Designing a minibinder against the acetylase RimI

The target is RimI from Sporolactobacillus, an enzyme that acetylates ribosomal protein S18.

Target sequence: MNIRAAKPSDLTQILTILNEVSRDLQEKGVNQWNYPWDQEPIEDALKQNQAFMLTLGNHVIGTFFISEIDAISTCVIKPQSLYLNKIALLPEYQGKNYGSEIMKFALLYAEKQHKPAYLDCWAGNDRLKTFYKTHGFDYLGDYPEANYSISVFRGKS

The site centers on a loop running from D70 to P79 of the target. Around it lie strand residues such as E68 and Y83, a helix bearing E40, P41 and D44, and the P144 and E145 pair. The binder is a helical protein of 75 residues.

Starting design: SRRDEIKDIGKRVIARFEGETGEKIFKRNPSARKQFEEFKKLYDYVFVSGSQPTDEDFEKFEEMLAKMSHILRHQ

The predicted pose of the binder on its target:
Amino acid sequence: MNIRAAKPSDLTQILTILNEVSRDLQEKGVNQWNYPWDQEPIEDALKQNQAFMLTLGNHVIGTFFISEIDAISTCVIKPQSLYLNKIALLPEYQGKNYGSEIMKFALLYAEKQHKPAYLDCWAGNDRLKTFYKTHGFDYLGDYPEANYSISVFRGKS
Amino acid sequence: SRRDEIKDIGKRVIARFEGETGEKIFKRNPSARKQFEEFKKLYDYVFVSGSQPTDEDFEKFEEMLAKMSHILRHQ
Repeated sequence: MNIRAAKPSDLTQILTILNEVSRDLQEKGVNQWNYPWDQEPIEDALKQNQAFMLTLGNHVIGTFFISEIDAISTCVIKPQSLYLNKIALLPEYQGKNYGSEIMKFALLYAEKQHKPAYLDCWAGNDRLKTFYKTHGFDYLGDYPEANYSISVFRGKS
Repeated sequence: SRRDEIKDIGKRVIARFEGETGEKIFKRNPSARKQFEEFKKLYDYVFVSGSQPTDEDFEKFEEMLAKMSHILRHQ
């Protein structure tokens, strides 16, 4: 398994992965993401070197993004912090510890950038909250998000 | 104080929406422009204008801040 920075030529494949994962979640009754995904924001993230690919040999099995943010709801964060988001593994590769590899990569990436790294999830998702706590992230609290709450986490340094 | 921290967050969110990121968002989601203008008006009322904001005004600001932050993170 390898993690590499995505290139602009990966755009179609990233959109395919994001749309397939979003469709699978919706079929399972999880409305985490709307689809189809808009191309322009993904293309912009690619131009900013914010997208990453997970590969097994020549086979792409997932994608994730590390962007810059200045705010997460009302949670106090440093300006221009790193934000791990859009973590999508193809369904047949879920539950096989590839999420753990994404966490390790993101924490090392943040260390090299000398920036804090954040992520969030729905406050009711106890499984993800436990996963983040056991993979190097500190729970910071619950914050308002539209019609629900999110739990915000910061990478240990 | 917490209200000073919220003011600083609001200022950063405004700056993002007033830049290139905001213009791209407004093209894809024109209703976000109206939401942003309402957010800016509330920011000015609560933190800038020398008004006498109530606790309810600050709570409303925090709700709008969360909504604007959500738009920035989920574009």

Every structure and binding verdict here comes from computation, and none has been measured. Each mutant is built from, and compared with, the best design so far, called the working design. Replacements are always in the binder.

1. Problem: What do E5->R, I9->V, R16->M and Q75->E do together? In the binder's first helix, E5 and I9 rest on target V76, and R16 forms a salt bridge with target D70. The loop residue Q75 grazes target P41 and K86. Solution: The set is predicted to impair binding severely and is dropped. R5 still reaches V76, but V9 only brushes target A71, M16 hardly meets D70, and E75 has no lasting partner. Lost packing and the lost salt bridge may both contribute.

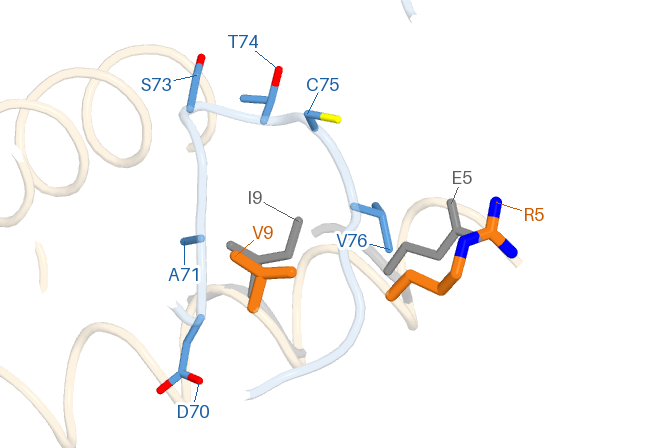
I9->V and E5->R beside target D70, A71 and S73 to V76, with old side chains in gray, new ones in orange and target residues in blue. Dashes in these pictures mark polar contacts in a single prediction; the text follows the consensus of the predictions, so the two can differ.

2. Problem: How does Q35->I fare? Q35 sits in the binder's third helix and makes no regular contact with the target. Solution: Predicted binding is essentially unchanged, so the working design stays. I35 is just as detached, although binder I9 now leans on target A71. The position probably lies too far from the interface to matter much.

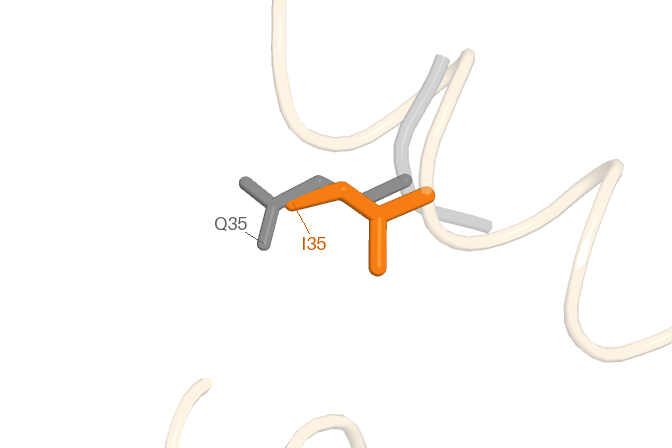
Q35->I, with no target residue near enough to draw.

3. Problem: What follows from K24->Y, R28->V, S69->M and H70->Y? In the second helix, K24 pairs with target D44, while R28 pairs with target E40 and lies against D38 and P41. In the fourth, S69 hydrogen-bonds to the target backbone at A71 and S73, and H70 to target E145. Solution: This mutant is far less likely to bind, by the model, and is discarded. It has no reliable placement on the target. Removing positive charges opposite an acidic helix is one plausible cause, and crowding the target loop with methionine is another.

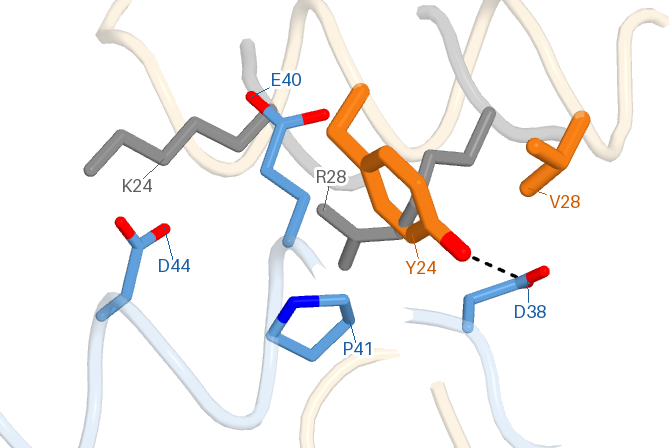
K24->Y and R28->V with target D38, E40, P41 and D44.

4. Problem: What about R2->Y, R12->L, A66->V and H70->A? In the first helix, R2 skims target T74, and R12 lies on target D70 and P79. In the fourth, A66 sits against target S73 and P144, and H70 hydrogen-bonds to target E145. Solution: The combination is predicted to improve binding and becomes the working design. Y2 settles on target V76, L12 and V66 keep their predecessors' partners, and A70 scarcely reaches E145. Binder Q75 gains a backbone hydrogen bond with target K86, while binder S69 trades its bond to target A71 for packing. Better nonpolar contact may outweigh the lost bonds, but no single replacement can take the credit.

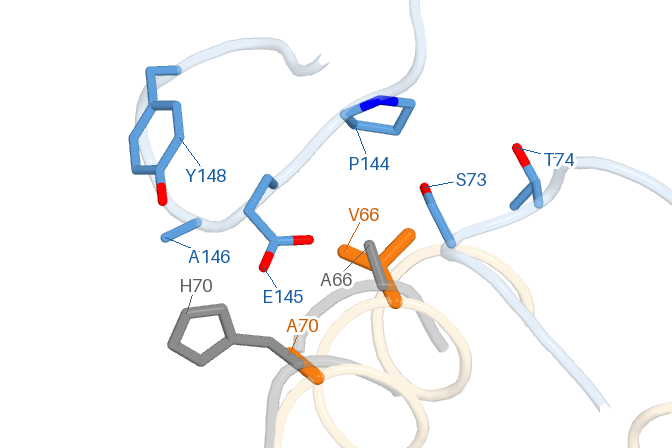
A66->V and H70->A with target S73, T74, P144 to A146 and Y148.

5. Problem: What is the effect of R16->K? In the working design, this first-helix arginine forms salt bridges with target E68 and D70. Solution: The model finds binding about as likely as before, and arginine is retained. K16 holds no persistent contact, so the contacts alone do not explain the tie. Perhaps a positive charge near these acids is useful even without a fixed pairing.

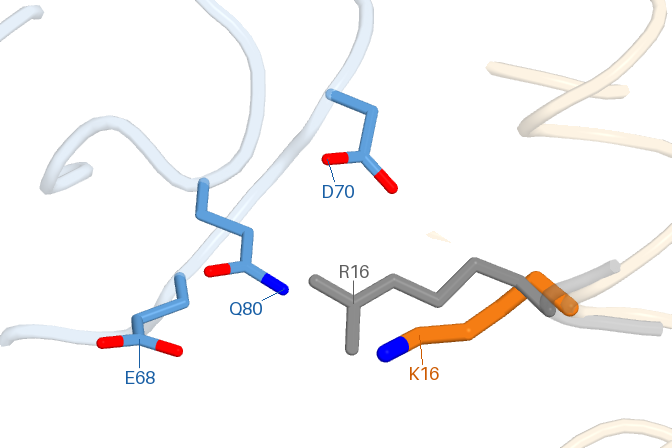
R16->K with target E68, D70 and Q80.

6. Problem: How do I6->K, R16->F, R28->N and S69->W play out? Binder I6 touches target T74, R16 pairs with target E68 and D70, and R28 with target E40 beside P41. S69 nestles against target A71 and bonds to the backbone of target S73. Solution: Together they are predicted to diminish binding sharply, and none is kept. The model cannot dock this mutant with confidence. Both arginines lose their charge, and tryptophan may be too large for a spot so near the target backbone.

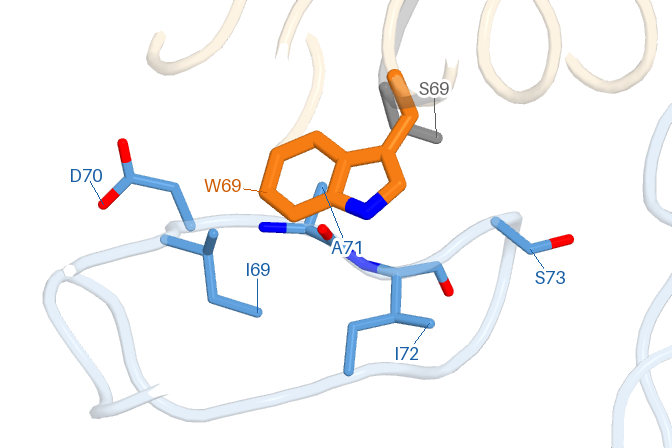
S69->W, overlaid on the working design's pose, with target I69 to S73.

7. Problem: What does A70->N do? This fourth-helix alanine has only a glancing contact with target E145. Solution: The replacement is predicted to impair binding, so alanine stays. N70 hydrogen-bonds to the backbone of target S73, and the binder adopts a different pose. The new bond may come at the expense of a better overall fit.

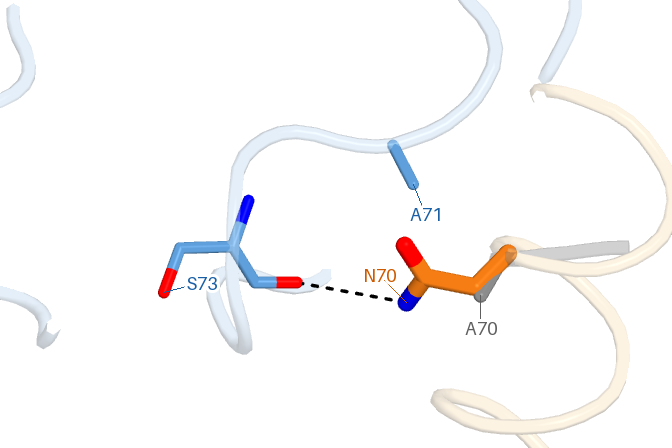
A70->N with target A71 and S73, the old binder overlaid on the new pose.

8. Problem: Where do V13->A, R16->D, R28->Y and E62->Q lead? V13, in the first helix, brushes target A71, and E62, in the fourth, rests on target T74. R16 pairs with target E68 and D70, and R28 with target E40. Solution: Binding becomes much less likely, by the model, and the mutant is set aside. No trustworthy pose emerges. Aspartate at binder position 16 would face acids that probably repel it, though the other replacements may share the blame.

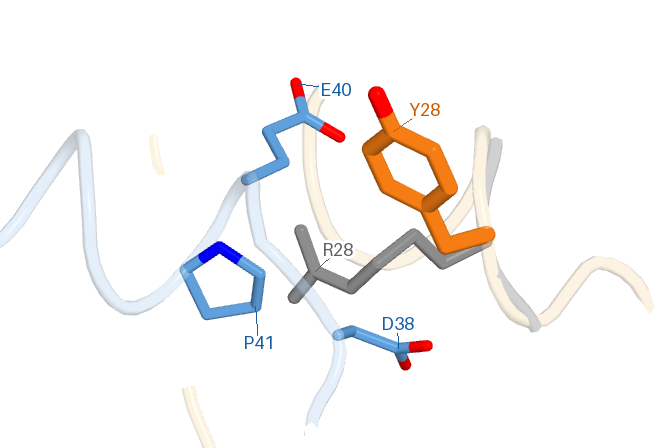
R28->Y, overlaid on the working design's pose, with target D38, E40 and P41.

9. Problem: What comes of L12->Y? The leucine, in the first helix, lies across target D70 and P79. Solution: Tyrosine is predicted to boost binding, and this mutant is the new working design. Y12 keeps both partners and extends to target Q80. Its broad ring probably covers the proline well, while its hydroxyl suits the polar surroundings. As the only replacement here, it accounts for the gain.

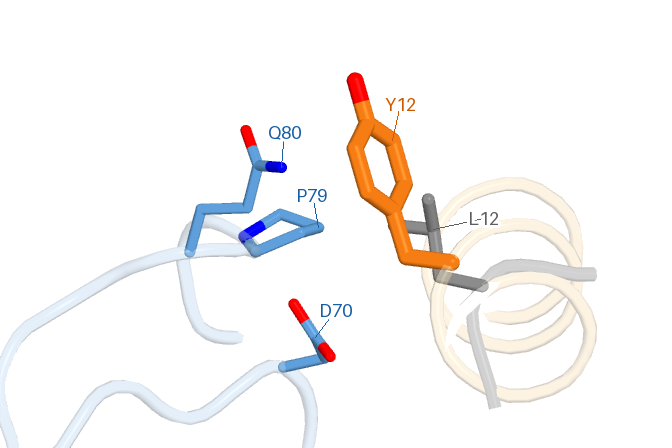
L12->Y with target D70, P79 and Q80.

10. Problem: How does the design respond to R73->Q? From the fourth helix, R73 presses against target I69, I72 and Y83 and forms a salt bridge with target E145. Solution: This lone replacement is predicted to impair binding heavily and is rejected. The binder sits differently, with Q73 hydrogen-bonding to the target backbone at D70 and A71. Arginine appears to do two jobs, laying its long stem on nonpolar residues and presenting its charged tip to an acid. Glutamine is shorter and neutral.

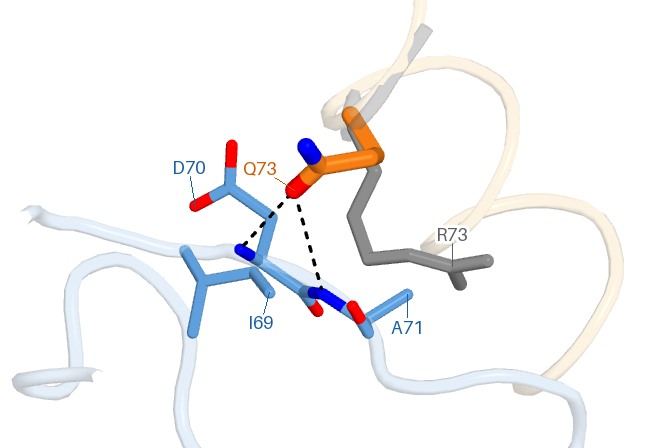
R73->Q with target I69, D70 and A71, the old binder overlaid on the new pose.

11. Problem: What happens with R16->N? Binder R16 still pairs with target E68 and D70. Solution: The mutant is less likely to bind, by the model, and R16 remains. N16 offers only a hydrogen bond to D70. Binder I6 and I9 gain contact with target T74, but Y2, I9 and Y12 lose target V76, A71 and Q80, respectively. Since lysine was tolerated, positive charge, perhaps along with length, seems to be what matters here.

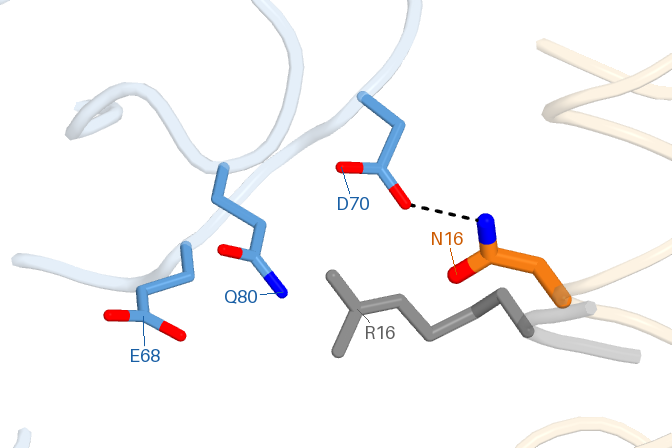
R16->N with target E68, D70 and Q80.

12. Problem: What is the result of Y12->F, R16->M, R28->K and E62->I? Y12 covers target D70, P79 and Q80, and R16 pairs with target E68 and D70. R28 now pairs with target D44 beside P41, and E62 touches target T74. Solution: A steep drop in predicted binding leaves the working design in place. The model gives no dependable pose. Losing the charge at binder position 16 is a reasonable suspect, but the milder-looking replacements cannot be cleared.

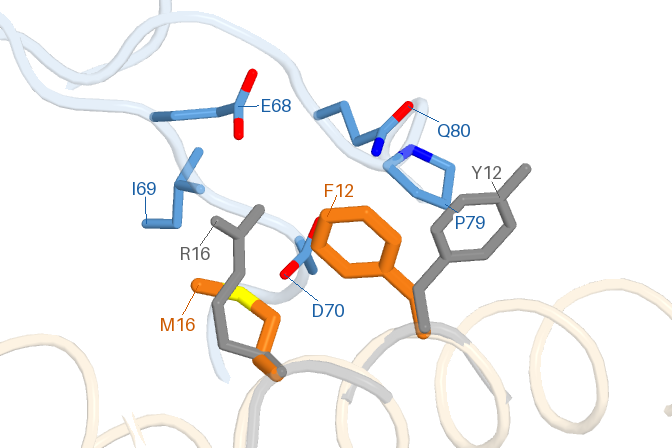
Y12->F and R16->M, overlaid on the working design's pose, with target E68 to D70, P79 and Q80.

13. Problem: How do Y2->M, I9->L, R28->M and Q75->K act together? Y2 rests on target V76 and I9 on target A71. R28 meets target P41 and D44, and Q75 has a backbone hydrogen bond with target K86. Solution: They are predicted to diminish binding greatly and are not carried forward. M2 loses steady contact, L9 moves to target T74 and V76, and M28 lies on target E40 and P41 without a salt bridge. K75 only grazes P41 and K86. Binder Y12 also lets go of target D70 and Q80, and E62 of T74, suggesting that the interface loosens widely.

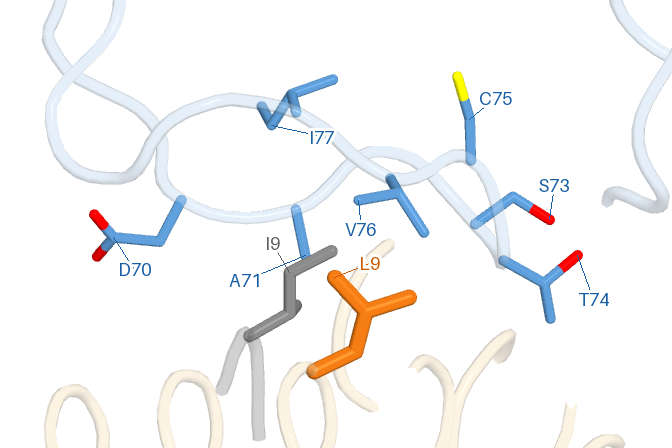
I9->L with target D70, A71 and S73 to I77.

14. Problem: What does I6->M bring? In the working design, this first-helix isoleucine only just reaches target T74. Solution: Predicted binding holds roughly level, and isoleucine stays. M6 makes contact with target V76. Binder Y2 and E5 already cover that valine, which may be why extra packing adds little.

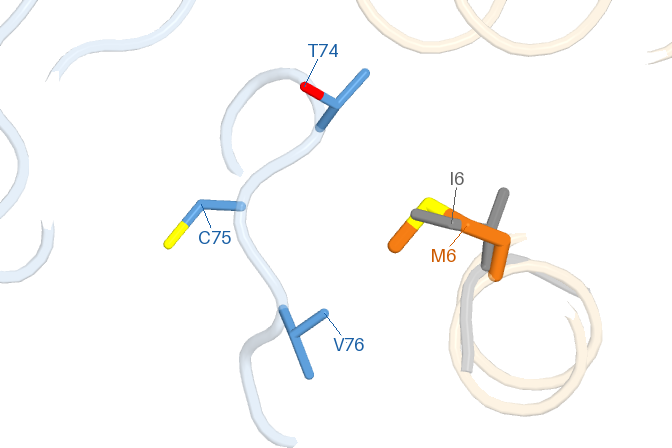
I6->M with target T74, C75 and V76.

15. Problem: What follows Y2->F, I9->K, S69->A and R73->E? Y2 and I9 lie on target V76 and A71, respectively, and S69 bonds to the backbone of target S73. R73 spans target I69, I72, Y83 and E145. Solution: By the model, this mutant is much less likely to bind, so it is dropped. Its position on the target is uncertain. Reversing the charge opposite E145 probably hurts, in keeping with the glutamine result, and lysine may suit the nonpolar A71 poorly.

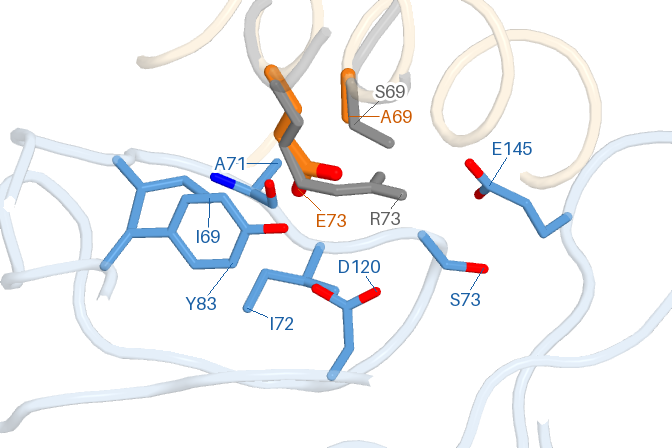
R73->E and S69->A, overlaid on the working design's pose, with target I69, A71 to S73, Y83, D120 and E145.

16. Problem: How do Y2->R, Y12->R, T54->S and A70->F fare? Y2 touches target V76, and Y12 target D70, P79 and Q80. T54, in a binder loop, has no regular partner, and A70 skims target E145. Solution: The set is predicted to impair binding and is not adopted. R2 merely brushes target T74, and S54 stays detached. R12 keeps D70 and P79 and bonds to the target backbone at D70 and I77, but misses Q80. F70 and binder V66 lean on E145, while binder H74 loses its hydrogen bond there. Salt bridges from R16 to target E68 and R28 to target D44 also vanish. The new contacts apparently fail to repay these losses.

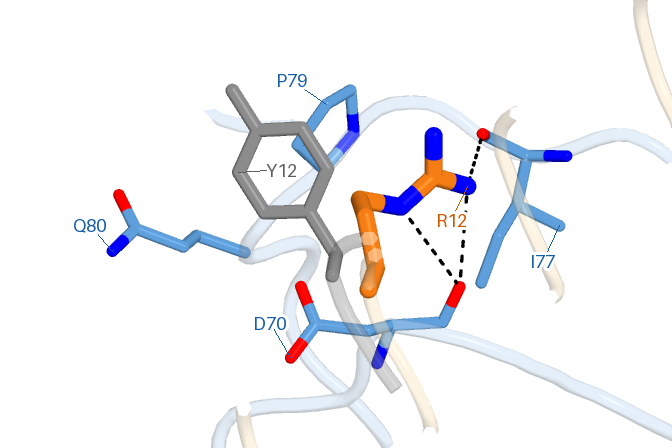
Y12->R with target D70, I77, P79 and Q80.

17. Problem: What do E5->D, I9->V, S69->E and Q75->F change? E5 lies on target V76, and I9 and S69 on target A71. S69 also bonds to the backbone of target S73, and Q75 has its backbone bond with target K86. Solution: Predicted binding falls a long way, and the working design stands. D5 keeps V76, V9 barely reaches A71 and V76, and F75 moves onto target P41. E69 retains serine's contacts and adds target I72. The pose shifts, separating binder Y2, Y12 and R28 from target V76, Q80 and D44, respectively. A larger, acidic residue at binder position 69 may nudge the binder aside, though it is not tested alone.

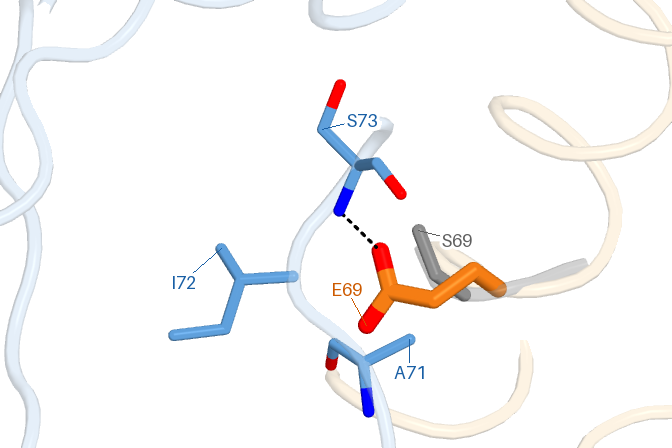
S69->E with target A71, I72 and S73.

18. Problem: What is the effect of E62->A? This fourth-helix glutamate rests against target T74. Solution: The replacement is predicted to leave binding much the same, and glutamate is kept. A62 hardly touches T74, while binder Y2 gains a hydrogen bond to that residue's backbone. Either the glutamate contributes little or the new bond compensates.

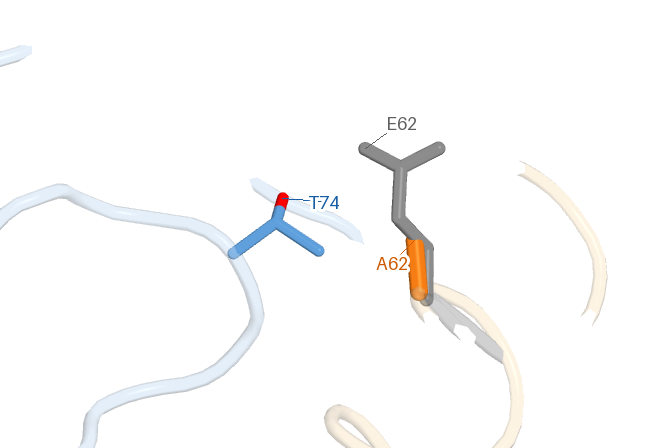
E62->A with target T74.

The best design overall is mutant 9, which differs from the start by R2->Y, R12->Y, A66->V and H70->A. It is far more likely to bind than the starting design, by the model, and its interface is predicted with confidence.

Final design: SYRDEIKDIGKYVIARFEGETGEKIFKRNPSARKQFEEFKKLYDYVFVSGSQPTDEDFEKFEEMLVKMSAILRHQ

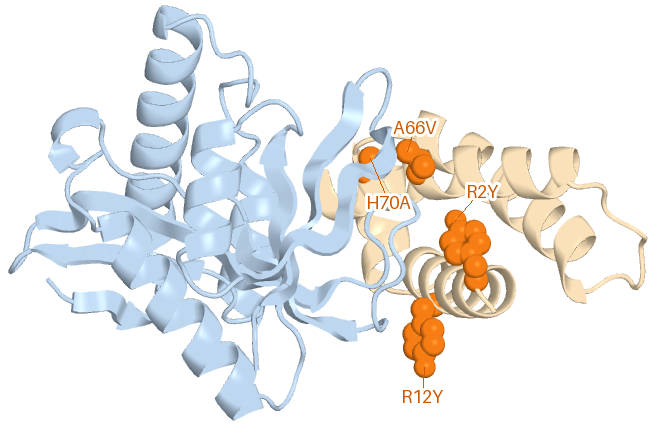
The whole final complex, with the target in pale blue, the binder in pale orange and side chains that differ from the start as orange spheres.

For this target, the predictions favor a binder that packs around the central loop and meets nearby acids with positive charge. Single replacements give the firmest evidence. Binder position 73 prefers arginine, spanning target I69, I72, Y83 and E145. Position 16 takes arginine or lysine near target E68 and D70, and position 12 favors tyrosine over leucine against target D70, P79 and Q80.

Evidence from grouped replacements is less certain. It supports binder Y2 on target V76, I9 on target A71, V66 on target S73 and P144, and a small S69 beside the loop backbone. It also supports keeping binder K24 and R28 opposite target D44. Binder positions 6, 35 and 62 each tolerate the single replacement tried.

The predictions argue against removing or reversing the charges at binder positions 16 and 73, against asparagine at 70, and more tentatively against bulk at 69. A new hydrogen bond is no assurance of better predicted binding, especially when it comes with a change of pose.